Researcher: The target is Immunity protein 10: MGTFAFEAKSVAIEQPVGEFHLVGFADSEFNTNIYLMLQRALEFDDQDVELGMDTYHVEWCGQESSGYGGISQFVLKTNCAEITFSPNTAETLDGLVRLFISFQLSPSEHLALRAALTSIFEGSGCLVVAGA

The starting nanobody, numbered sequentially like the target, is: QVQLVESGGGLVQPGGSLRLSCAASGFTFSSYYMTWVRQAPGKGPEWIATILTSGMRLYADSTKGRFTISRDNAKNTLYLQMTSLKPEDTALYYCARQGRGPTSATDYDYRGPGTQVTVSS

Computed backbone of the complex, before any changes:
Amino acid sequence: MGTFAFEAKSVAIEQPVGEFHLVGFADSEFNTNIYLMLQRALEFDDQDVELGMDTYHVEWCGQESSGYGGISQFVLKTNCAEITFSPNTAETLDGLVRLFISFQLSPSEHLALRAALTSIFEGSGCLVVAGA
Amino acid sequence: QVQLVESGGGLVQPGGSLRLSCAASGFTFSSYYMTWVRQAPGKGPEWIATILTSGMRLYADSTKGRFTISRDNAKNTLYLQMTSLKPEDTALYYCARQGRGPTSATDYDYRGPGTQVTVSS
Repeated sequence: MGTFAFEAKSVAIEQPVGEFHLVGFADSEFNTNIYLMLQRALEFDDQDVELGMDTYHVEWCGQESSGYGGISQFVLKTNCAEITFSPNTAETLDGLVRLFISFQLSPSEHLALRAALTSIFEGSGCLVVAGA
Repeated sequence: QVQLVESGGGLVQPGGSLRLSCAASGFTFSSYYMTWVRQAPGKGPEWIATILTSGMRLYADSTKGRFTISRDNAKNTLYLQMTSLKPEDTALYYCARQGRGPTSATDYDYRGPGTQVTVSS
């Protein structure tokens, strides 16, 4: 079972040009070694649906370790996130089954993170907001 | 019309350094993620680095610690500083703009024609 943990010293919450939501957890702002990036388009066209791109996208430590969907549970706590990946997705992410991310955010930053994750995981049912 | 034009490539000895530039026009540069990709002869494209609008920088394992992505939004220019170059770094290097989808290496909406980097003794 592939389990990994890291501290996110940088958390990005973005909506570039209003086209998609992005949440990034990175171990550094400028010299990133470890990161998880989550993205979701605001709208899907027929080609997105046909190609299976009508859900969120996950990228783990490189574009080669990425795919659409595949989080069975995302537990957001005050100072950390606990993420479980489906078996098929774990194979795509270099065997990553379970990921623990710690962070320190202000209440307003945490509220923004929660809102962004709610939008990213809309319709997927995997997001759980829990106490620390 | 969106244009991306790379420069700064050339022939360099192993251990050397180069700085690549990508001049962007025809769009609001500061509002887009920007990415460097390289392609060696006979190989598929290889993602090198991405810089987000927040300034967060993401690097491929093969170039971590040797390559630095940066941007100057006032000049609409993306940079790649390369050091400790190896023969394996020989490739066509191009910059790319993020489209509507995720930042995977094959899903960019615009790319430049590229600049050749050749590392040879």

Modeller: All structures and binding effects here are computed, not measured, and may be mistaken.

Researcher: In the binder's CDR2, Thr53 hydrogen-bonds to target Glu14. Does Thr53Ile help, hurt, or make no difference?

Modeller: It is predicted to help, and becomes the working design. Ile53 bonds to target Glu14 through its backbone and rests against Glu14 and Pro16, probably burying more nonpolar surface. Binder Ser31 gains a backbone bond to target Val17, while binder Ala105 loses one to target Gln63.

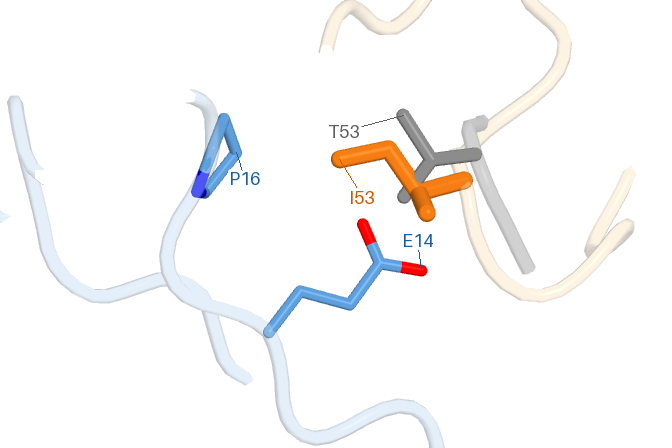
Thr53Ile, with the old side chain gray, the new one orange, and target Glu14 and Pro16 blue. Throughout, dashed lines are the polar contacts of just the one model drawn; the text follows the consensus of the predictions, so the two can differ.

Researcher: Tyr59 in CDR2 only grazes target Phe30 and Thr32. Is Tyr59Trp an improvement over the working design?

Modeller: No, it's a predicted step backward. Trp59 leans on target Thr32, and binder Tyr33 loses its packing against target Gln39. The larger ring may shift the fit.

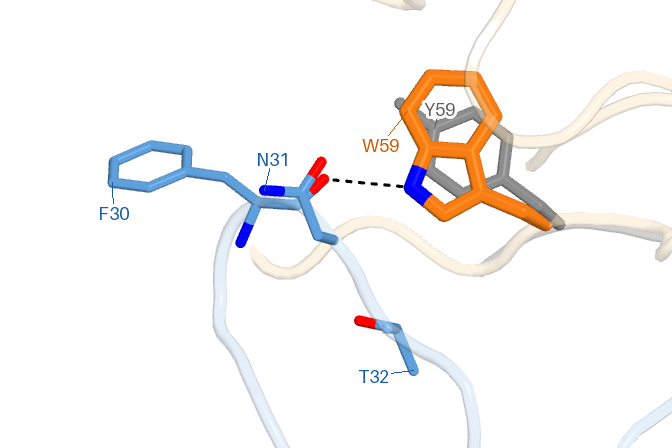
Tyr59Trp beside target Phe30, Asn31 and Thr32.

Researcher: Pro102 in CDR3 sits against target Gln39 and His57. Does Pro102Leu make the binder stickier?

Modeller: No, less sticky in the model. Leu102 reaches target Leu22 and Met37, with a backbone bond to Gln39. Binder Tyr33 trades target Gln39 for Glu14, and binder Ser31 loses its backbone bond, suggesting that leucine crowds its neighbours.

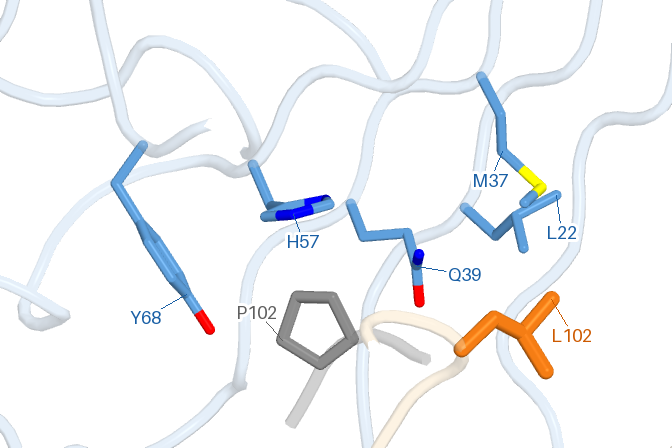
Pro102Leu among target Leu22, Met37, Gln39 and His57.

Researcher: Tyr32 in CDR1 touches target Val17. Would binding suffer with Tyr32Glu?

Modeller: No, it is expected to hold steady. Glutamate still touches target Val17, so the ring seems dispensable, though some contacts shift elsewhere. The substitution isn't kept.

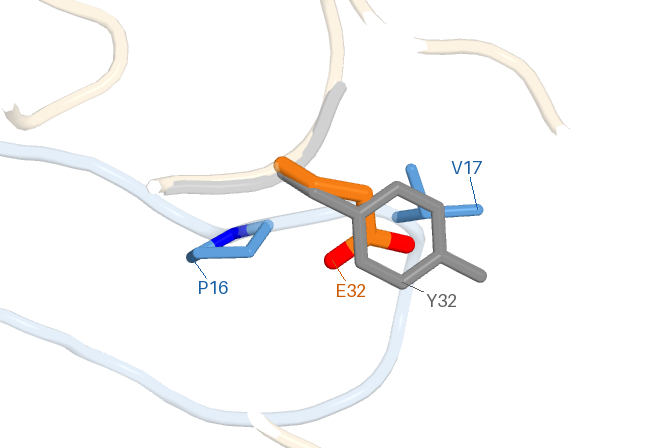
Tyr32Glu near target Pro16 and Val17.

Researcher: Leu52 in CDR2 nestles against target Leu22 and Met37. How do you rate Leu52Asp?

Modeller: It hurts predicted binding badly. The mutant can't be placed reliably on the target, so its contacts are unknown. Burying a charge against that hydrophobic patch is probably costly.

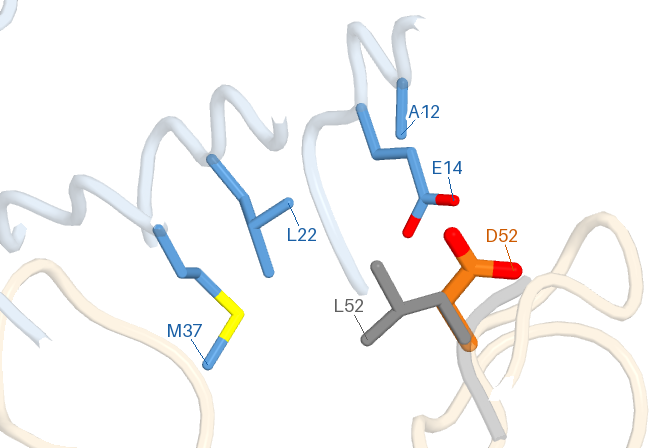
Leu52Asp laid onto the earlier design's pose, near target Leu22 and Met37.

Researcher: Back to binder Tyr59, which skims target Phe30 and Thr32. Does Tyr59Ile improve on the working design?

Modeller: No, it's a computed step backward. Ile59 makes no lasting target contact, and binder Leu52 parts from target Met37. Tyrosine outperforms both a larger and a smaller replacement, which its faint contacts don't explain.

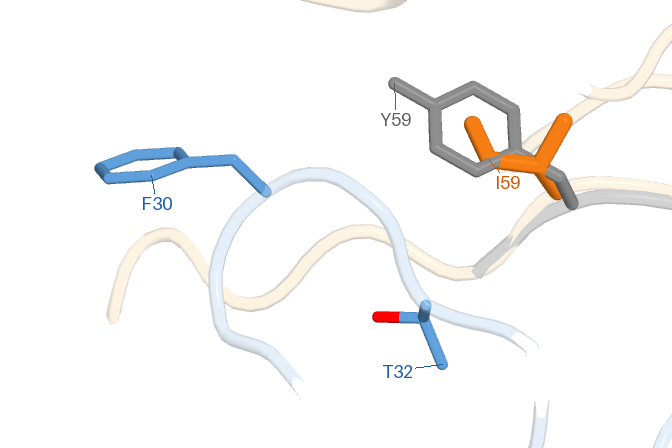
Tyr59Ile with target Phe30 and Thr32.

Researcher: Leu58 in CDR2 lies against target Tyr35 and Met37. Is the Leu58Thr mutant stickier?

Modeller: No, it is predicted to be far less sticky. Threonine keeps target Tyr35 but misses Met37, and binder Ser31 and Tyr33 lose hydrogen bonds. A short, polar side chain branched near the backbone probably fits this patch poorly.

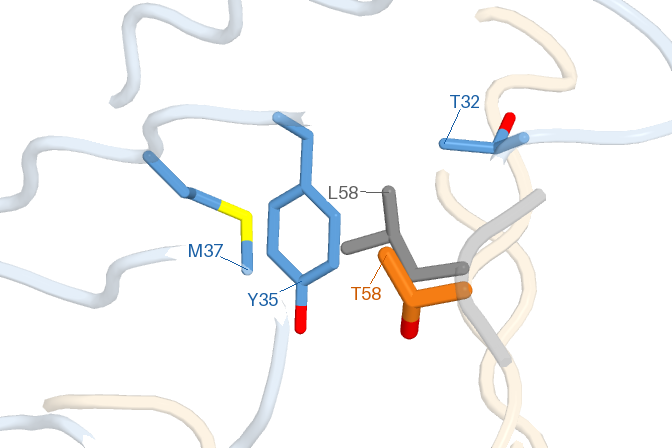
Leu58Thr beside target Thr32, Tyr35 and Met37.

Researcher: Tyr33 in CDR1 contacts target Pro16, Phe20, Leu22 and Gln39, hydrogen-bonding to the last. Would binding suffer with Tyr33His?

Modeller: Yes, modelled binding suffers. Histidine retains only target Phe20 and Leu22, and binder Ser31 and Ile53 lose their backbone bonds. The smaller ring apparently can't span the site as tyrosine does.

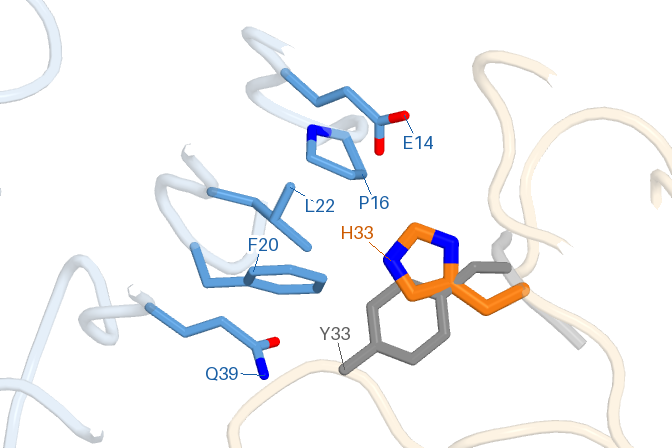
Tyr33His among target Pro16, Phe20, Leu22 and Gln39.

Researcher: Met56 in CDR2 stretches over target strand residues Ser10, Val11, Ala12, Gly24 and Ala26. Is Met56Val helpful, harmful or neutral?

Modeller: Harmful, by prediction. Valine merely brushes target Ser10, Ala26, Ser28, Glu29 and Thr32, and binder Ser31 loses its backbone bond. Covering these small strand residues likely takes methionine's reach.

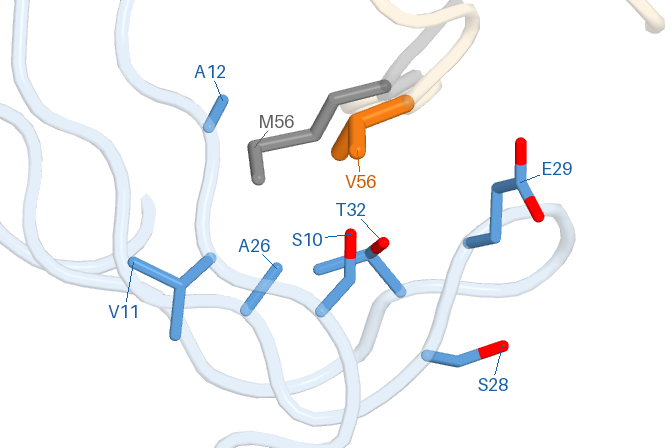
Met56Val near target Ser10, Val11, Ala12 and Ala26.

Researcher: Ser54 in CDR2 hydrogen-bonds to target Glu14 through both backbone and side chain. Is Ser54Thr an improvement?

Modeller: No, it's predicted to be on par, and isn't adopted. Threonine preserves those bonds and adds contact with target Ala12. The shared hydroxyl probably matters more than the extra methyl.

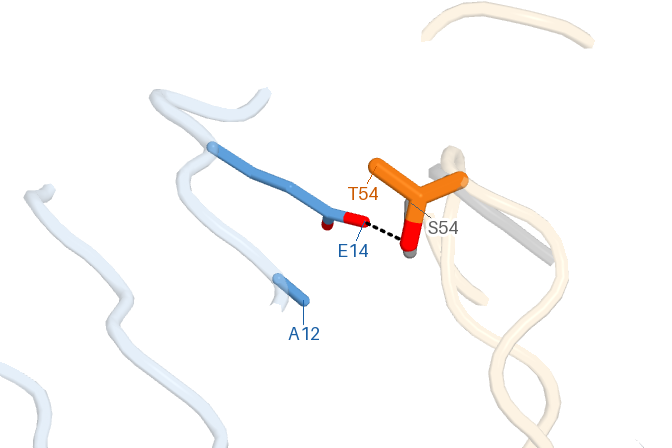
Ser54Thr with target Ala12 and Glu14.

Researcher: Ser31 in CDR1 bonds backbone to backbone with target Val17. Does Ser31Val make the binder stickier?

Modeller: No, about equally sticky in the model, so serine stays. Valine keeps the bond and also presses against target Val17. A backbone interaction plausibly depends little on the side chain.

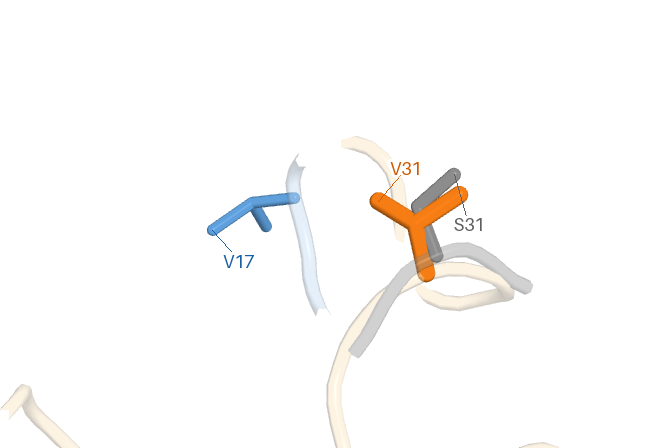
Ser31Val beside target Val17.

Researcher: Take binder Pro102 again, against target Gln39 and His57. Would Pro102Asp cost any binding?

Modeller: No, predicted binding holds steady, and proline stays. Aspartate exchanges those contacts for a hydrogen bond to target Tyr68. That may compensate, and unlike leucine it leaves binder Tyr33's hydrogen bond to target Gln39 intact.

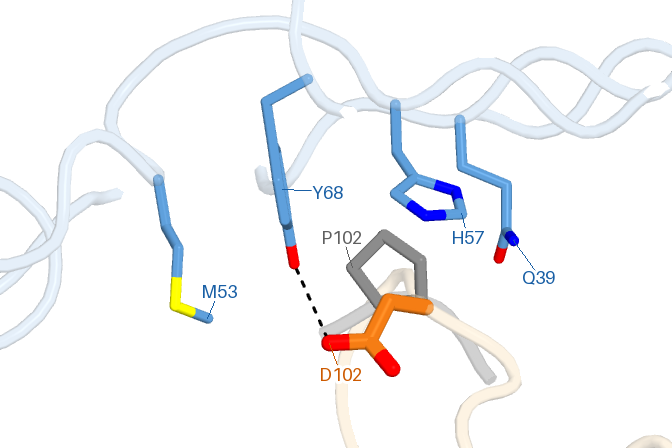
Pro102Asp among target Gln39, His57 and Tyr68.

Researcher: Binder Tyr33 spans target Pro16, Phe20, Leu22 and Gln39. Does Tyr33Trp help, hurt, or neither?

Modeller: It is computed to hurt. Tryptophan touches target Pro16, Leu22, Met37 and Gln39, but loses Phe20 and hydrogen-bonds to Glu14 instead of Gln39. Together with histidine's result, this suggests that tyrosine's particular size and hydroxyl suit the site.

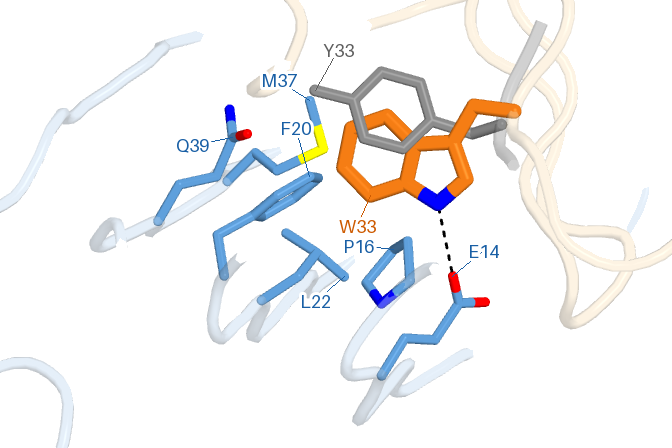
Tyr33Trp with target Glu14, Pro16, Phe20, Leu22, Met37 and Gln39.

Researcher: Gly101 in CDR3 has no consistent target contact. Is Gly101Leu an improvement over the working design?

Modeller: Yes, a predicted improvement, and it joins Thr53Ile in the working design. Leucine settles against target Phe20, Gln39, Arg40 and Tyr68, probably filling space that glycine leaves empty. Meanwhile binder Arg100 releases the target's Glu43 backbone, and binder Pro102 leaves target Gln39 and His57.

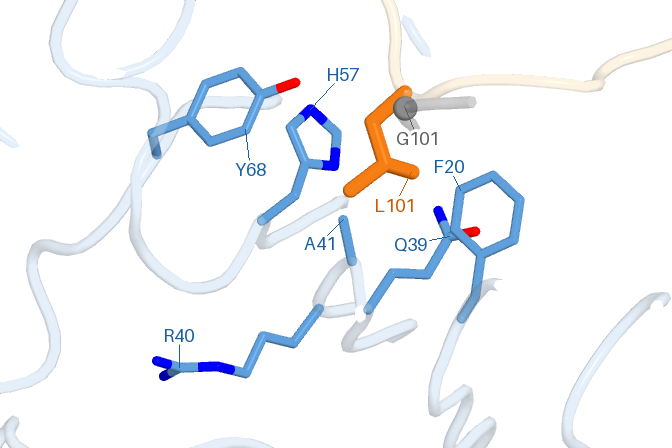
Gly101Leu among target Phe20, Gln39, Arg40 and Tyr68.

Researcher: Binder Leu58 still meets target Tyr35 and Met37. Does Leu58Ile make the binder stickier?

Modeller: No, far less sticky by prediction. Isoleucine keeps both partners, though binder Leu101 loses target Gln39 and Arg40. The local contacts don't explain so large a drop. Like threonine, isoleucine branches near the backbone, which may be unwelcome here.

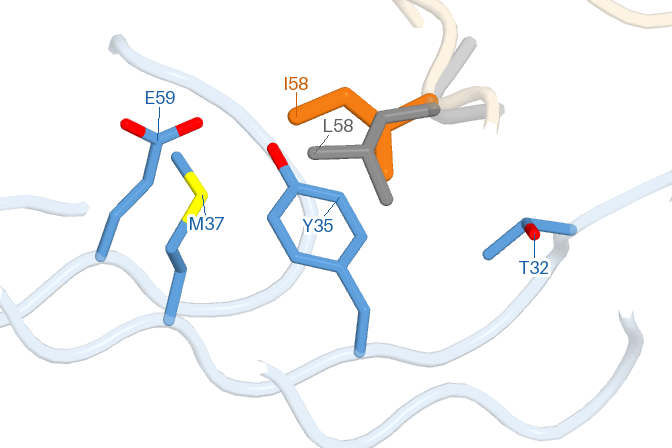
Leu58Ile beside target Tyr35 and Met37.

Researcher: Arg100 in CDR3 now forms salt bridges with target Asp45 and Asp48. Would binding suffer with Arg100Leu?

Modeller: Yes, modelled binding suffers greatly. Leu100 lies against target Phe20 and Gln39 instead, and binder Ser31 and Tyr33 lose hydrogen bonds. New CDR3 contacts with target His57 and Glu59 apparently can't replace the charge pairing.

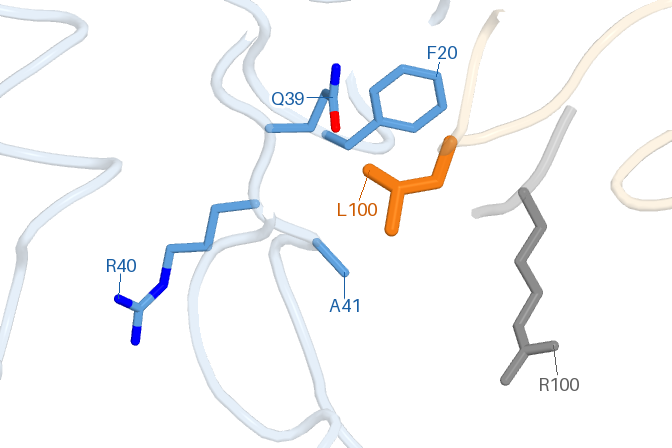
Arg100Leu, with the old binder laid onto the new pose, near target Phe20 and Gln39.

Researcher: Binder Tyr32 still rests on target Val17. How do you rate Tyr32Asp?

Modeller: Neutral in the prediction, and it isn't kept. Aspartate maintains contact with target Val17, as glutamate does, again suggesting a tolerant position.

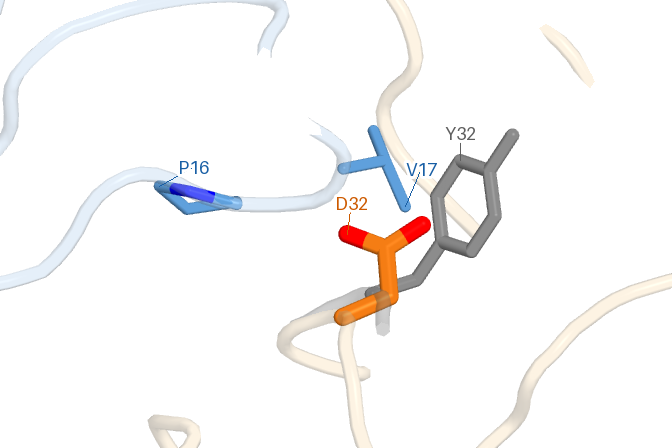
Tyr32Asp near target Pro16 and Val17.

Researcher: Which design comes out best overall?

Modeller: The one carrying Thr53Ile and Gly101Leu. It is predicted to bind far better than the start, with moderate confidence in its modelled interface: QVQLVESGGGLVQPGGSLRLSCAASGFTFSSYYMTWVRQAPGKGPEWIATILISGMRLYADSTKGRFTISRDNAKNTLYLQMTSLKPEDTALYYCARQGRLPTSATDYDYRGPGTQVTVSS

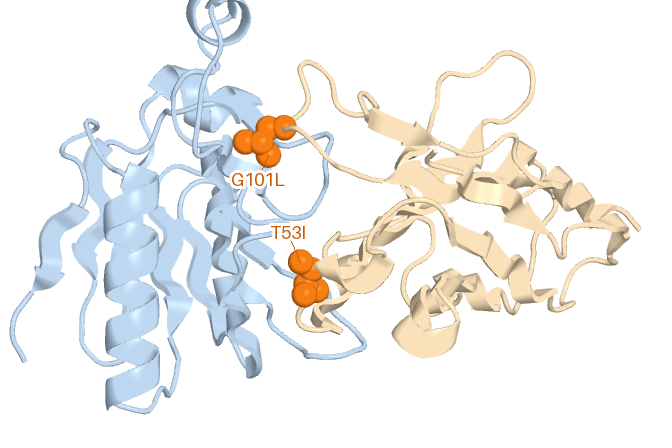
The final complex, target pale blue and binder pale orange, with the Thr53Ile and Gly101Leu side chains as orange spheres.

Researcher: What does this target want from a binder?

Modeller: The predictions favor well-fitted hydrophobic side chains supported by polar anchors. In CDR2, that means Leu52 against target Leu22 and Met37, Ile53 by target Glu14 and Pro16, a long Met56 across the target's strands, and Leu58 on target Tyr35 and Met37. Serine or threonine at binder position 54 can bond to target Glu14.

In CDR1, they favor Tyr33, whose ring covers nonpolar surface while it bonds to target Gln39. In CDR3, they favor a positive Arg100 facing target Asp45 and Asp48, and Leu101 against target Phe20 and Tyr68.

They argue against aspartate at binder position 52, shortening 56, branching near the backbone at 58, swapping tyrosine at 33 or 59 for the larger or smaller residues tried, and leucine at 100 or 102. Valine at 31 and acidic residues at 32, or aspartate at 102, are tolerated but bring no predicted gain.